User: The target is the bacterial CRISPR type III-B/RAMP module-associated protein Cmr5.

Target sequence: MSILGRQRTTRDKAELHRVVMPFLLAMYQEFKDFSKKKPDAALAKNKMGVANRLLEKCRAVLESEASLQFLDLLDEDDVPQNSDVILMLSQYVAAMEQFKETYYGWDGDEDTWFVSD

Starting nanobody: EVQLLESGGGEVQPGGSLRLSCAASGFPIEYRPMSWYRQAPGKQREWVSTIILVDDTEYAESVKGRFTISRDNAKNTLYLQMSSLRAEDTAVYYCATTRSIFGVRDPDAMDYWGQGTLVTVKP

Here is the predicted structure of the unmutated complex.
């Protein structure tokens, strides 16, 4: 038992994390490939919308986390380069991994999410 | 081994409805984009609809408001509810999947295809 006790999240956030994380990682890998080929190319508007819908799900998972203040959505009025998107996605991946490190672990019987709802 | 098996095709009158199913095996469908495509006689295979996340669905303009994509994660099955069917909807309908988030509308980006199910809208 830790001195501070175990931090807890909600069941809904844990479930959303589990479902969203594979898509976030797939998108991150896809942009890494784009950035290698065309690092200076502007991100197409339809890709920006798809990305932001996924990032909004990540932000919903992270809404109570300190890292959220450093995580942005893509700005539809400022067309980013592929390399800029990869940097932003790496920050989301790191934050989502930290969320799991904070709220998922061994409970004495199994690895599980620590939830309080 | 990944397999996609479509069913539910058949003949229907104009204005009728059909529900297509795609039973998937070899992967959980909730973790990948799932798409429907169709190919009419003499035409190229065209994108119809994709579901990425549970509430993130996209439709070709020609089917918006008439078709609804959905899935049942417990049964590992993708659905296409088709309503207000027209003669131009006659085609072989294919279930497909890809890991490419941005390639869901490109048939060349699909990793796996089903065998297809025929939908015929009669006069």
């Amino acid at each position: 038992m830790s001195i501070l006790g175990r931090q807890r999240t909600t069941r809904d956030k844990a479930e959303l994390h589990r479902v969203v994380m594979p898509f976030l990682l797939a998108m991150y890998q896809e942009f890494k490939d784009f950035s290698k080929k065309k690092p200076d190319a502007a991100l197409a508007k339809n890709k920006m919308g798809v990305a932001n819908r996924l990032l909004e799900k990540c932000r919903a998972v992270l809404e109570s986390e300190a890292s959220l203040q450093f995580l942005d959505l893509l700005d539809e009025d400022d067309v980013p380069q592929n390399s800029d998107v990869i940097l932003m996605l790496s920050q989301y991946v790191a934050a989502m991994e930290q969320f799991k490190e904070t709220y998922y672990g061994w409970d004495g019987d199994e690895d599980t999410w620590f939830v309080s709802d | 081994e990944v397999q996609l098996l479509e069913s539910g095709g058949g003949e229907v009158q104009p204005g009728g409805s059909l529900r297509l199913s795609c039973a998937a095996s070899g992967f959980p469908i909730e973790y990948r984009p799932m798409s429907w495509y169709r190919q009419a006689p003499g035409k190229q295979r065209e994108w119809v609809s994709t579901i990425i996340l549970v509430d993130d669905t996209e439709y070709a303009e020609s089917v918006k408001g008439r078709f609804t994509i959905s899935r049942d994660n417990a049964k590992n099955t993708l659905y296409l509810q088709m309503s207000s069917l027209r003669a131009e909807d006659t085609a072989v309908y294919y279930c497909a999947t890809t890991r490419s988030i941005f390639g869901v509308r490109d048939p060349d980006a699909m990793d796996y295809w089903g065998q297809g199910t025929l939908v015929t809208v009669k006069p």

Advisor: All structures and binding outcomes discussed here are computed predictions, not measurements.

User: Numbering each chain sequentially, the first candidate changes the binder's Y to W at position 31. What happens?

Advisor: Y31, in CDR1, hydrogen bonds to target R18 and rests against target P22. Predicted affinity is lower with tryptophan, so the starting design stays as the reference, the best so far. The candidate cannot be placed reliably on the target; the larger ring may fit poorly.

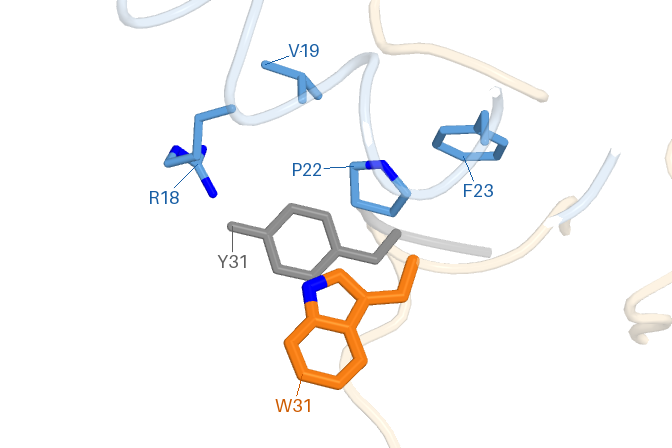
Y to W at position 31, with the old side chain gray, the new one orange and target R18, V19, P22 and F23 blue. In every panel, a dashed line is a polar contact in that particular model; the discussion ignores those that don't recur across predictions.

User: What about E to F at position 30?

Advisor: The binder's E30, in CDR1, forms a salt bridge with target R18. This candidate scores far below the reference. Its binding geometry is uncertain, but phenylalanine cannot replace the charge pairing, a plausible cost.

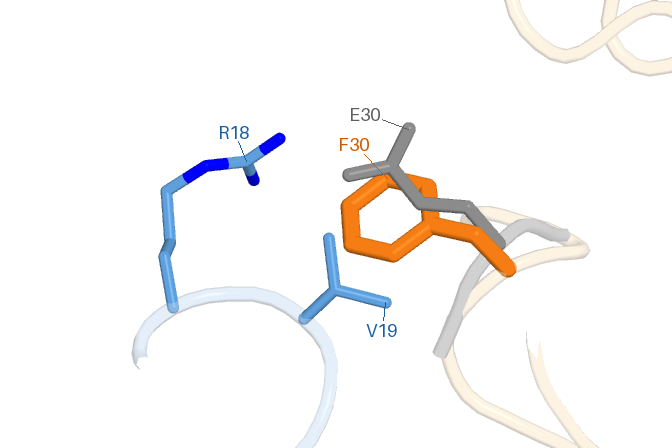
E to F at binder position 30, with target R18 and V19.

User: And L to V at position 53 with D to W at position 55?

Advisor: In CDR2, L53 lies against target F23 and K57, while D55 makes a salt bridge to that lysine. Together the mutations are predicted to impair binding severely. No dependable pose emerges, and the shorter hydrophobic side chain, the lost charge or the added bulk could be responsible.

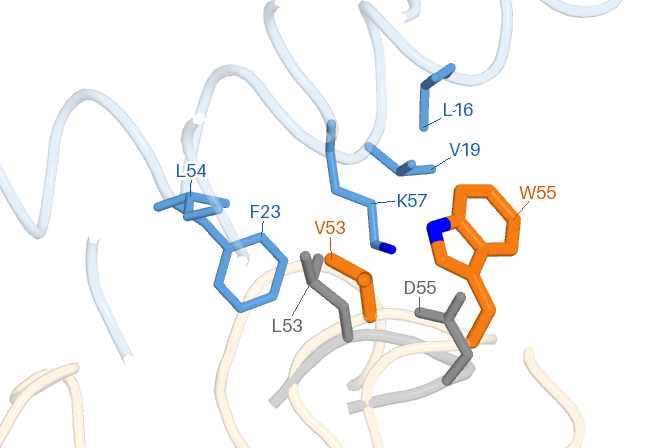
L to V at position 53 and D to W at position 55, with target L16, V19, F23, L54 and K57.

User: How does P to T at position 28 fare?

Advisor: P28, in CDR1, has no consistent contact with the target. Predicted affinity is higher, and this candidate becomes the reference. Threonine makes no lasting contact either, so contacts do not explain the gain. Removing proline's backbone constraint may let the loop settle differently.

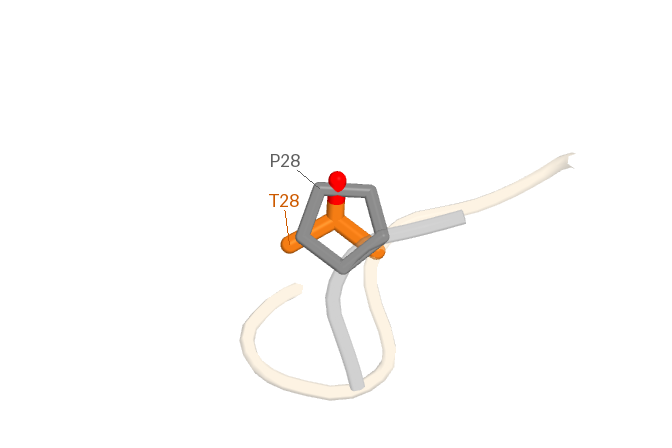
P to T at position 28, with no target residue near enough to draw.

User: What does I to F at position 101 do?

Advisor: I101, in CDR3, touches target A26 and M27 and has a backbone hydrogen bond with target E30. The candidate is far inferior by the score. It has no trustworthy placement; perhaps a rigid aromatic ring cannot fit where isoleucine does.

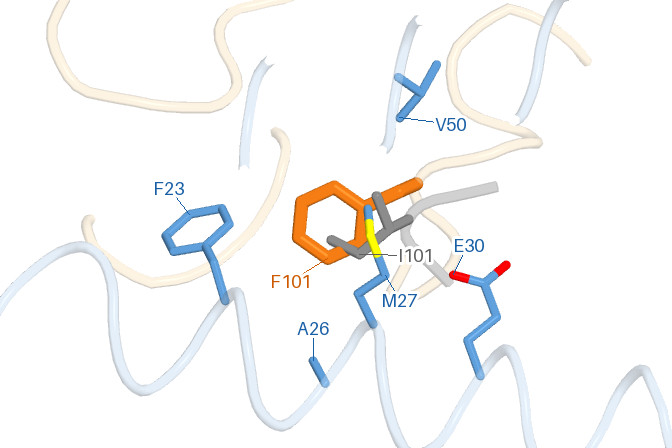
I to F at position 101, with target F23, A26, M27, E30 and V50.

User: And L to I at position 53?

Advisor: The binder's L53 contacts target F23 and K57. This candidate scores about level with the reference, which keeps leucine. Isoleucine holds both contacts and also reaches target V19 and V20, suggesting that either hydrophobic shape serves and that extra contacts need not bring a gain.

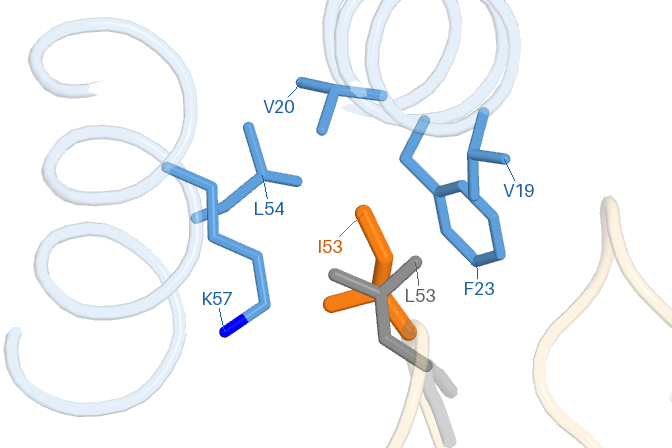
L to I at position 53, with target V19, V20, F23, L54 and K57.

User: What follows from E to L at position 30?

Advisor: In the reference, binder E30 pairs with target R18 and touches V19, though it lies near the like-charged target E15. Leucine is predicted to impair binding. Only the V19 contact survives, so the salt bridge seems worth more than relief from any repulsion.

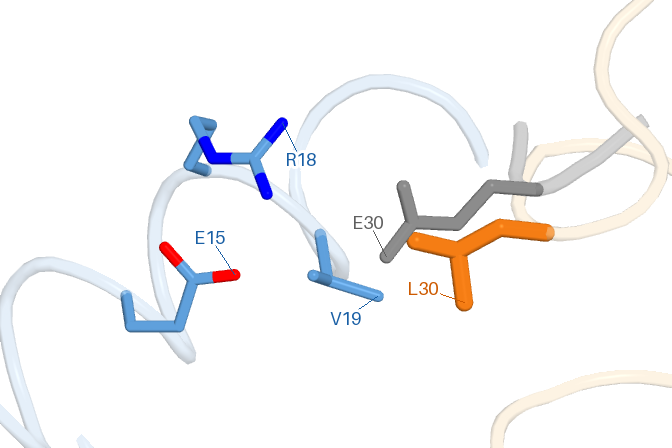
E to L at binder position 30, with target E15, R18 and V19.

User: How about P to Y at position 33?

Advisor: P33, in CDR1, sits against target F23. Predicted affinity is much lower, and the complex cannot be modelled with confidence. Tyrosine may crowd that ring, or the loop may depend on proline's rigidity.

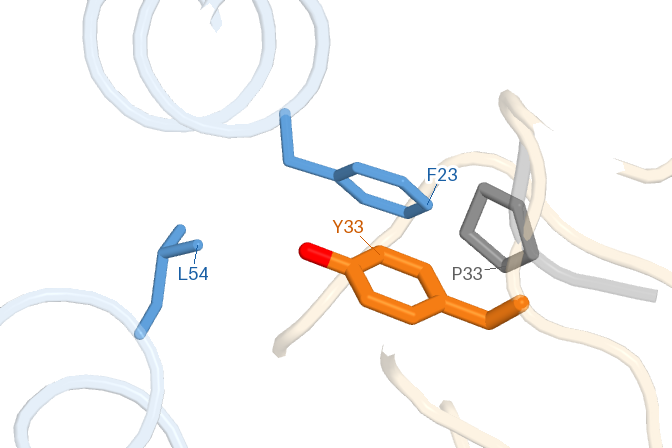
P to Y at position 33, with target F23 and L54.

User: What happens with Y to L at position 31?

Advisor: The tyrosine hydrogen bonds to target R18 and touches target P22. Leucine scores above the reference and is carried forward alongside T28. It gives up the hydrogen bond but nestles against target V19 and P22. Given the tryptophan result, this nonpolar patch appears to prefer a smaller aliphatic side chain to an aromatic one.

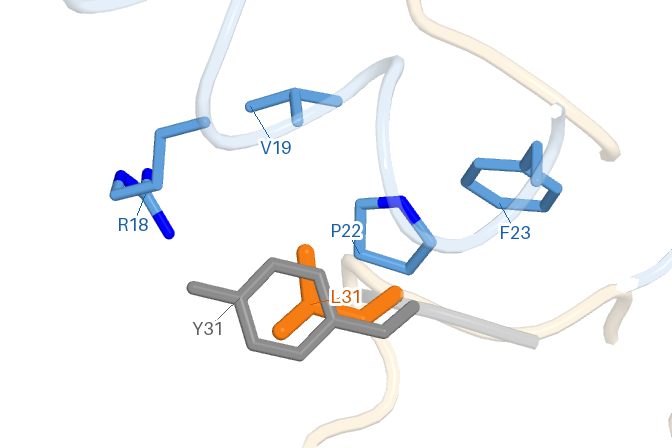
Y to L at position 31, with target R18, V19, P22 and F23.

User: And V to N at position 54 with I to F at position 101?

Advisor: The binder's V54, in CDR2, has no persistent target contact. I101 meets target F23, A26 and M27, with a backbone hydrogen bond to target E30. The pair scores far below the reference and yields no reliable pose. That echoes F101 alone and says little about the asparagine.

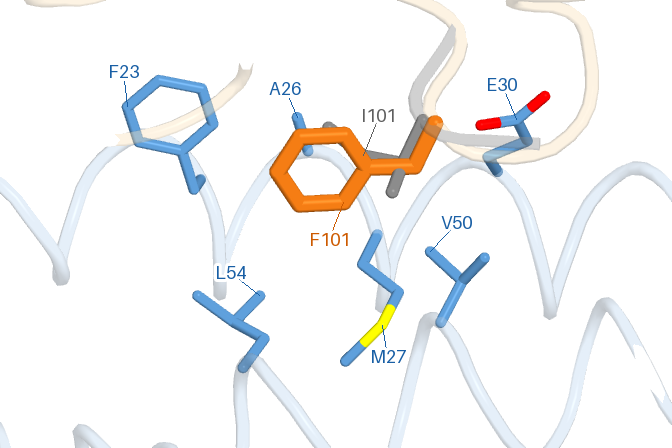
I to F at position 101, with target F23, A26, M27, E30, V50 and L54.

User: What about V to N at position 54 alone?

Advisor: That valine does not consistently engage the target. Predicted affinity is lower with asparagine. It makes no stable contact either, but nearby binder D56 loses its packing against target R53, so the effect may be indirect, through the shape of CDR2.

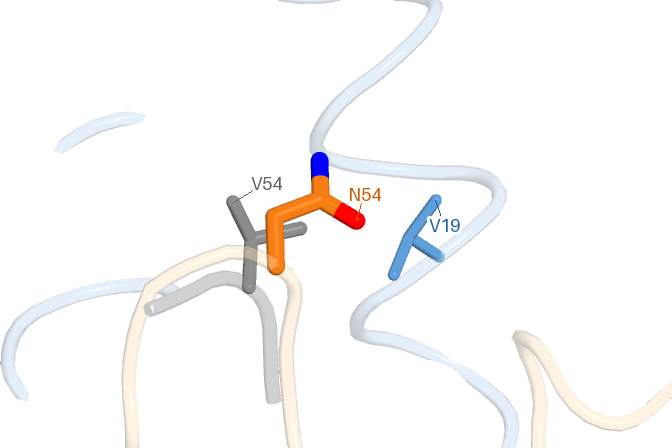
V to N at position 54, with target V19.

User: How does I to Y at position 52 fare with I to F at position 101?

Advisor: I52, in CDR2, leans on target F23. I101 shares that ring, touches target A26 and M27, and has its backbone bond to target E30. By the score, this candidate is greatly inferior. Its placement is unresolved, and since F101 is damaging alone, the tyrosine cannot be judged separately.

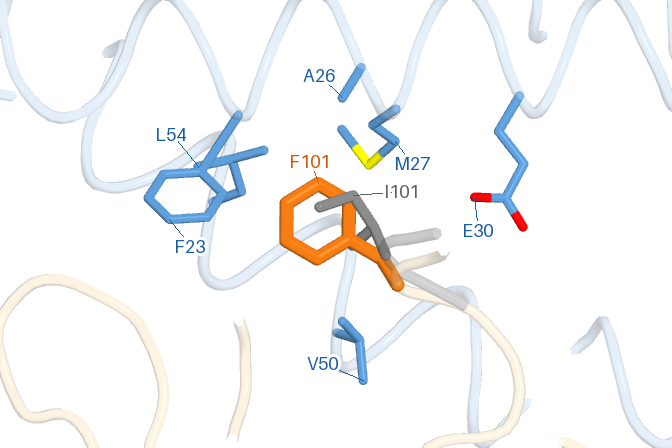
I to F at position 101, with target F23, A26, M27, E30, V50 and L54.

User: What about D to W at position 56 with S to K at position 100?

Advisor: D56, in CDR2, lies against target R53 and forms a salt bridge with it. S100, in CDR3, hydrogen bonds to target E30. The pair is predicted to improve binding, and both mutations join the reference.

W56 spreads over target V50, R53 and L54, while K100 rests against target E30. Binder D55 gains a backbone hydrogen bond with target R53, and F102 gains contact with target F34 and V50. Meanwhile, binder E58 loses its salt bridge to R53, and I101 loses contact with target A26 and M27. Burying nonpolar surface under tryptophan may outweigh those losses, but neither mutation can be credited alone.

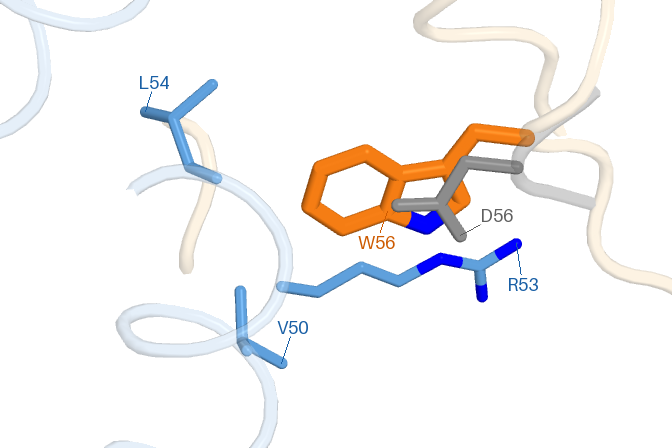
D to W at position 56, with target V50, R53 and L54.

User: And L to Q at position 53?

Advisor: The binder's L53 now touches target V19, F23 and K57. Predicted affinity is far lower with glutamine. It contacts target F23 and L54, while binder W56 loses its hold on L54. Since isoleucine is tolerated, the likely problem is a polar amide in a largely hydrophobic spot.

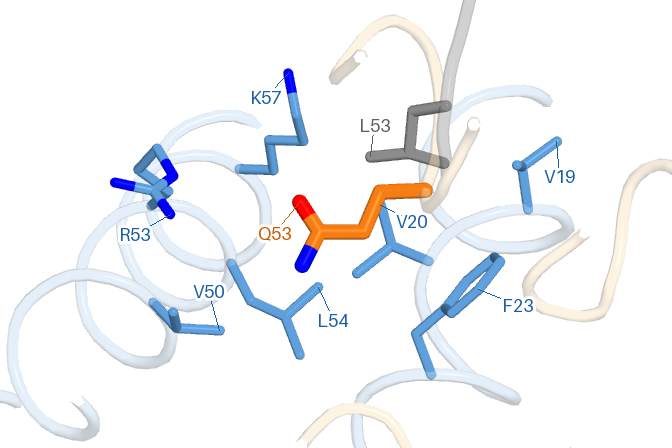
L to Q at position 53, with target V19, V20, F23, V50, R53, L54 and K57.

User: What does F to S at position 102 do?

Advisor: F102, in CDR3, sits among target M27, E30, F31, F34, K47 and V50, with a backbone hydrogen bond to that glutamate. Serine is predicted to impair binding greatly. No convincing pose remains, probably because a small polar side chain leaves this pocket unfilled.

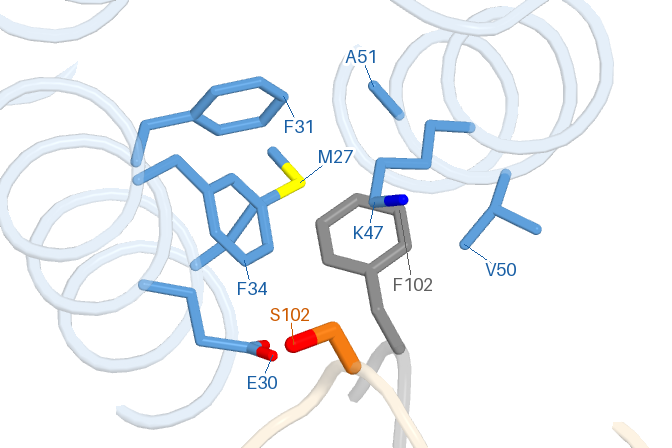
F to S at position 102, laid onto the earlier design's pose, with target M27, E30, F31, F34, K47, V50 and A51.

User: How about E to G at position 30?

Advisor: Binder E30 still pairs with target R18 and touches target V19, close to E15. Glycine scores far below the reference. It only grazes target V19 and F23, although binder I101 regains target M27. Losing both the salt bridge and side-chain packing probably matters, and glycine may also loosen the loop.

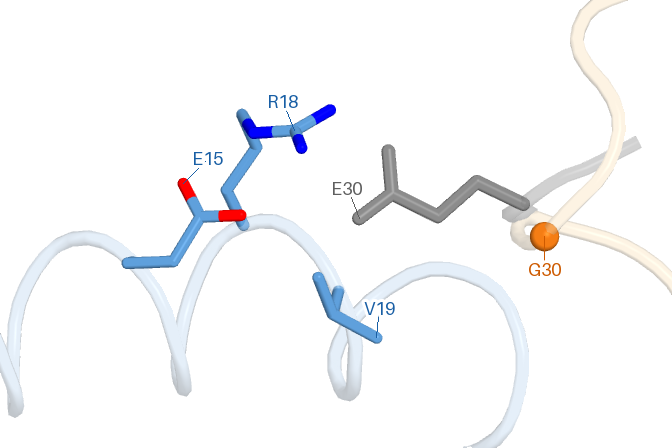
E to G at binder position 30, with target E15, R18 and V19.

User: And R to E at position 32 with R to H at position 99?

Advisor: R32, in CDR1, just brushes target F23, and R99, in CDR3, is similarly marginal at target A26 and E30. Predicted affinity is much lower. The replacements make the same faint contacts, which leaves the drop unexplained. Altered charge or loop support is possible, from either mutation.

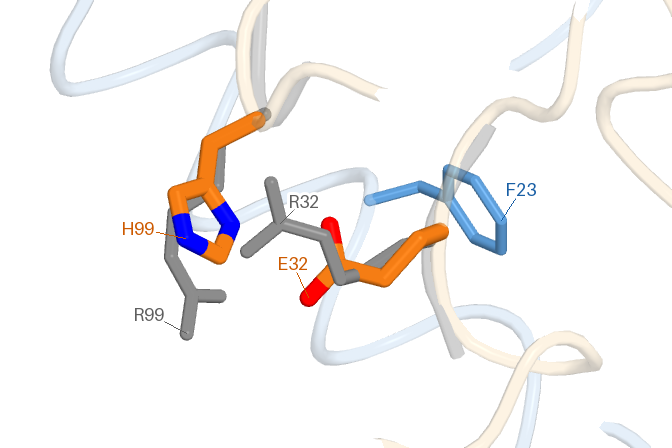
R to H at position 99 and R to E at position 32, with target F23.

User: What happens with E to Y at position 30 and G to R at position 103?

Advisor: Binder E30 has its salt bridge to target R18 and its contact with V19, while G103, in CDR3, scarcely reaches the target's own E30. The candidate is far inferior by the score. Y30 hydrogen bonds to R18 and lies against R18 and V19, and R103 stays peripheral. Binder I101 trades target F23 for M27 and V50. The lost salt bridge fits the other results at position 30, though R103 may contribute.

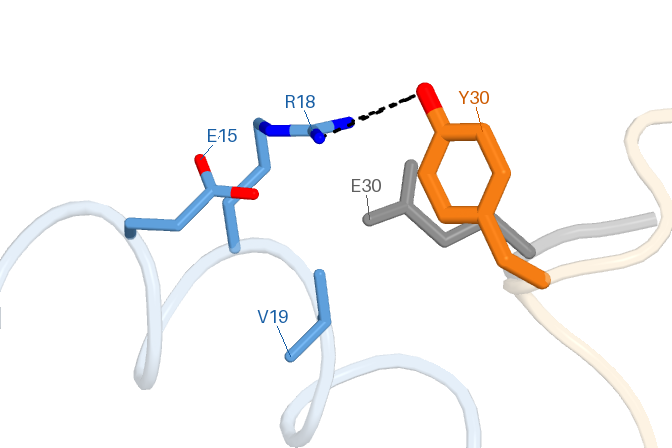
E to Y at binder position 30, with target E15, R18 and V19.

User: How does D to P at position 55 fare?

Advisor: The binder's D55 has a backbone hydrogen bond with target R53 and a salt bridge to target K57. Proline scores below the reference. It keeps only a glancing contact with K57, and losing both polar interactions is the likely cause.

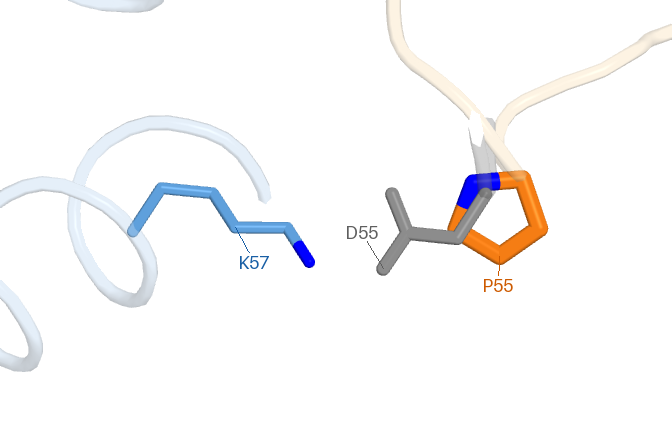
D to P at position 55, with target K57.

User: Which design is best overall?

Advisor: It is the reference carrying P to T at position 28, Y to L at position 31, D to W at position 56 and S to K at position 100. Its predicted affinity is far higher than the starting design's, and its interface is modelled with confidence.

Final sequence: EVQLLESGGGEVQPGGSLRLSCAASGFTIELRPMSWYRQAPGKQREWVSTIILVDWTEYAESVKGRFTISRDNAKNTLYLQMSSLRAEDTAVYYCATTRKIFGVRDPDAMDYWGQGTLVTVKP

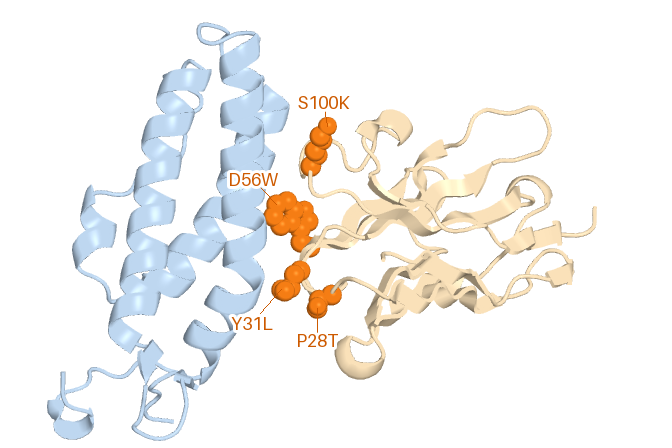
The whole final complex, with the target pale blue, the binder pale orange and the side chains that differ from the start as orange spheres.

User: What does this target want from a binder?

Advisor: The predictions favor hydrophobic contact across its helices, flanked by charge pairs. Binder P33, I52, L53 and I101 gather around target F23, while the aromatic ring of F102 fills the pocket lined by target M27, F31, F34 and V50. Leucine suits binder position 31, and leucine or isoleucine suits 53. Acidic side chains are favored at binder positions 30 and 55, facing target R18 and K57. W56 and K100 are favored as a pair.

The predictions argue against larger aromatics at binder positions 31, 33 and 101, polar replacements at 53 and 102, and removing the charge at 30 or 55. Binder residues with little direct contact also count: threonine is preferred to proline at 28, valine to asparagine at 54, and the arginines at 32 and 99 are safest retained.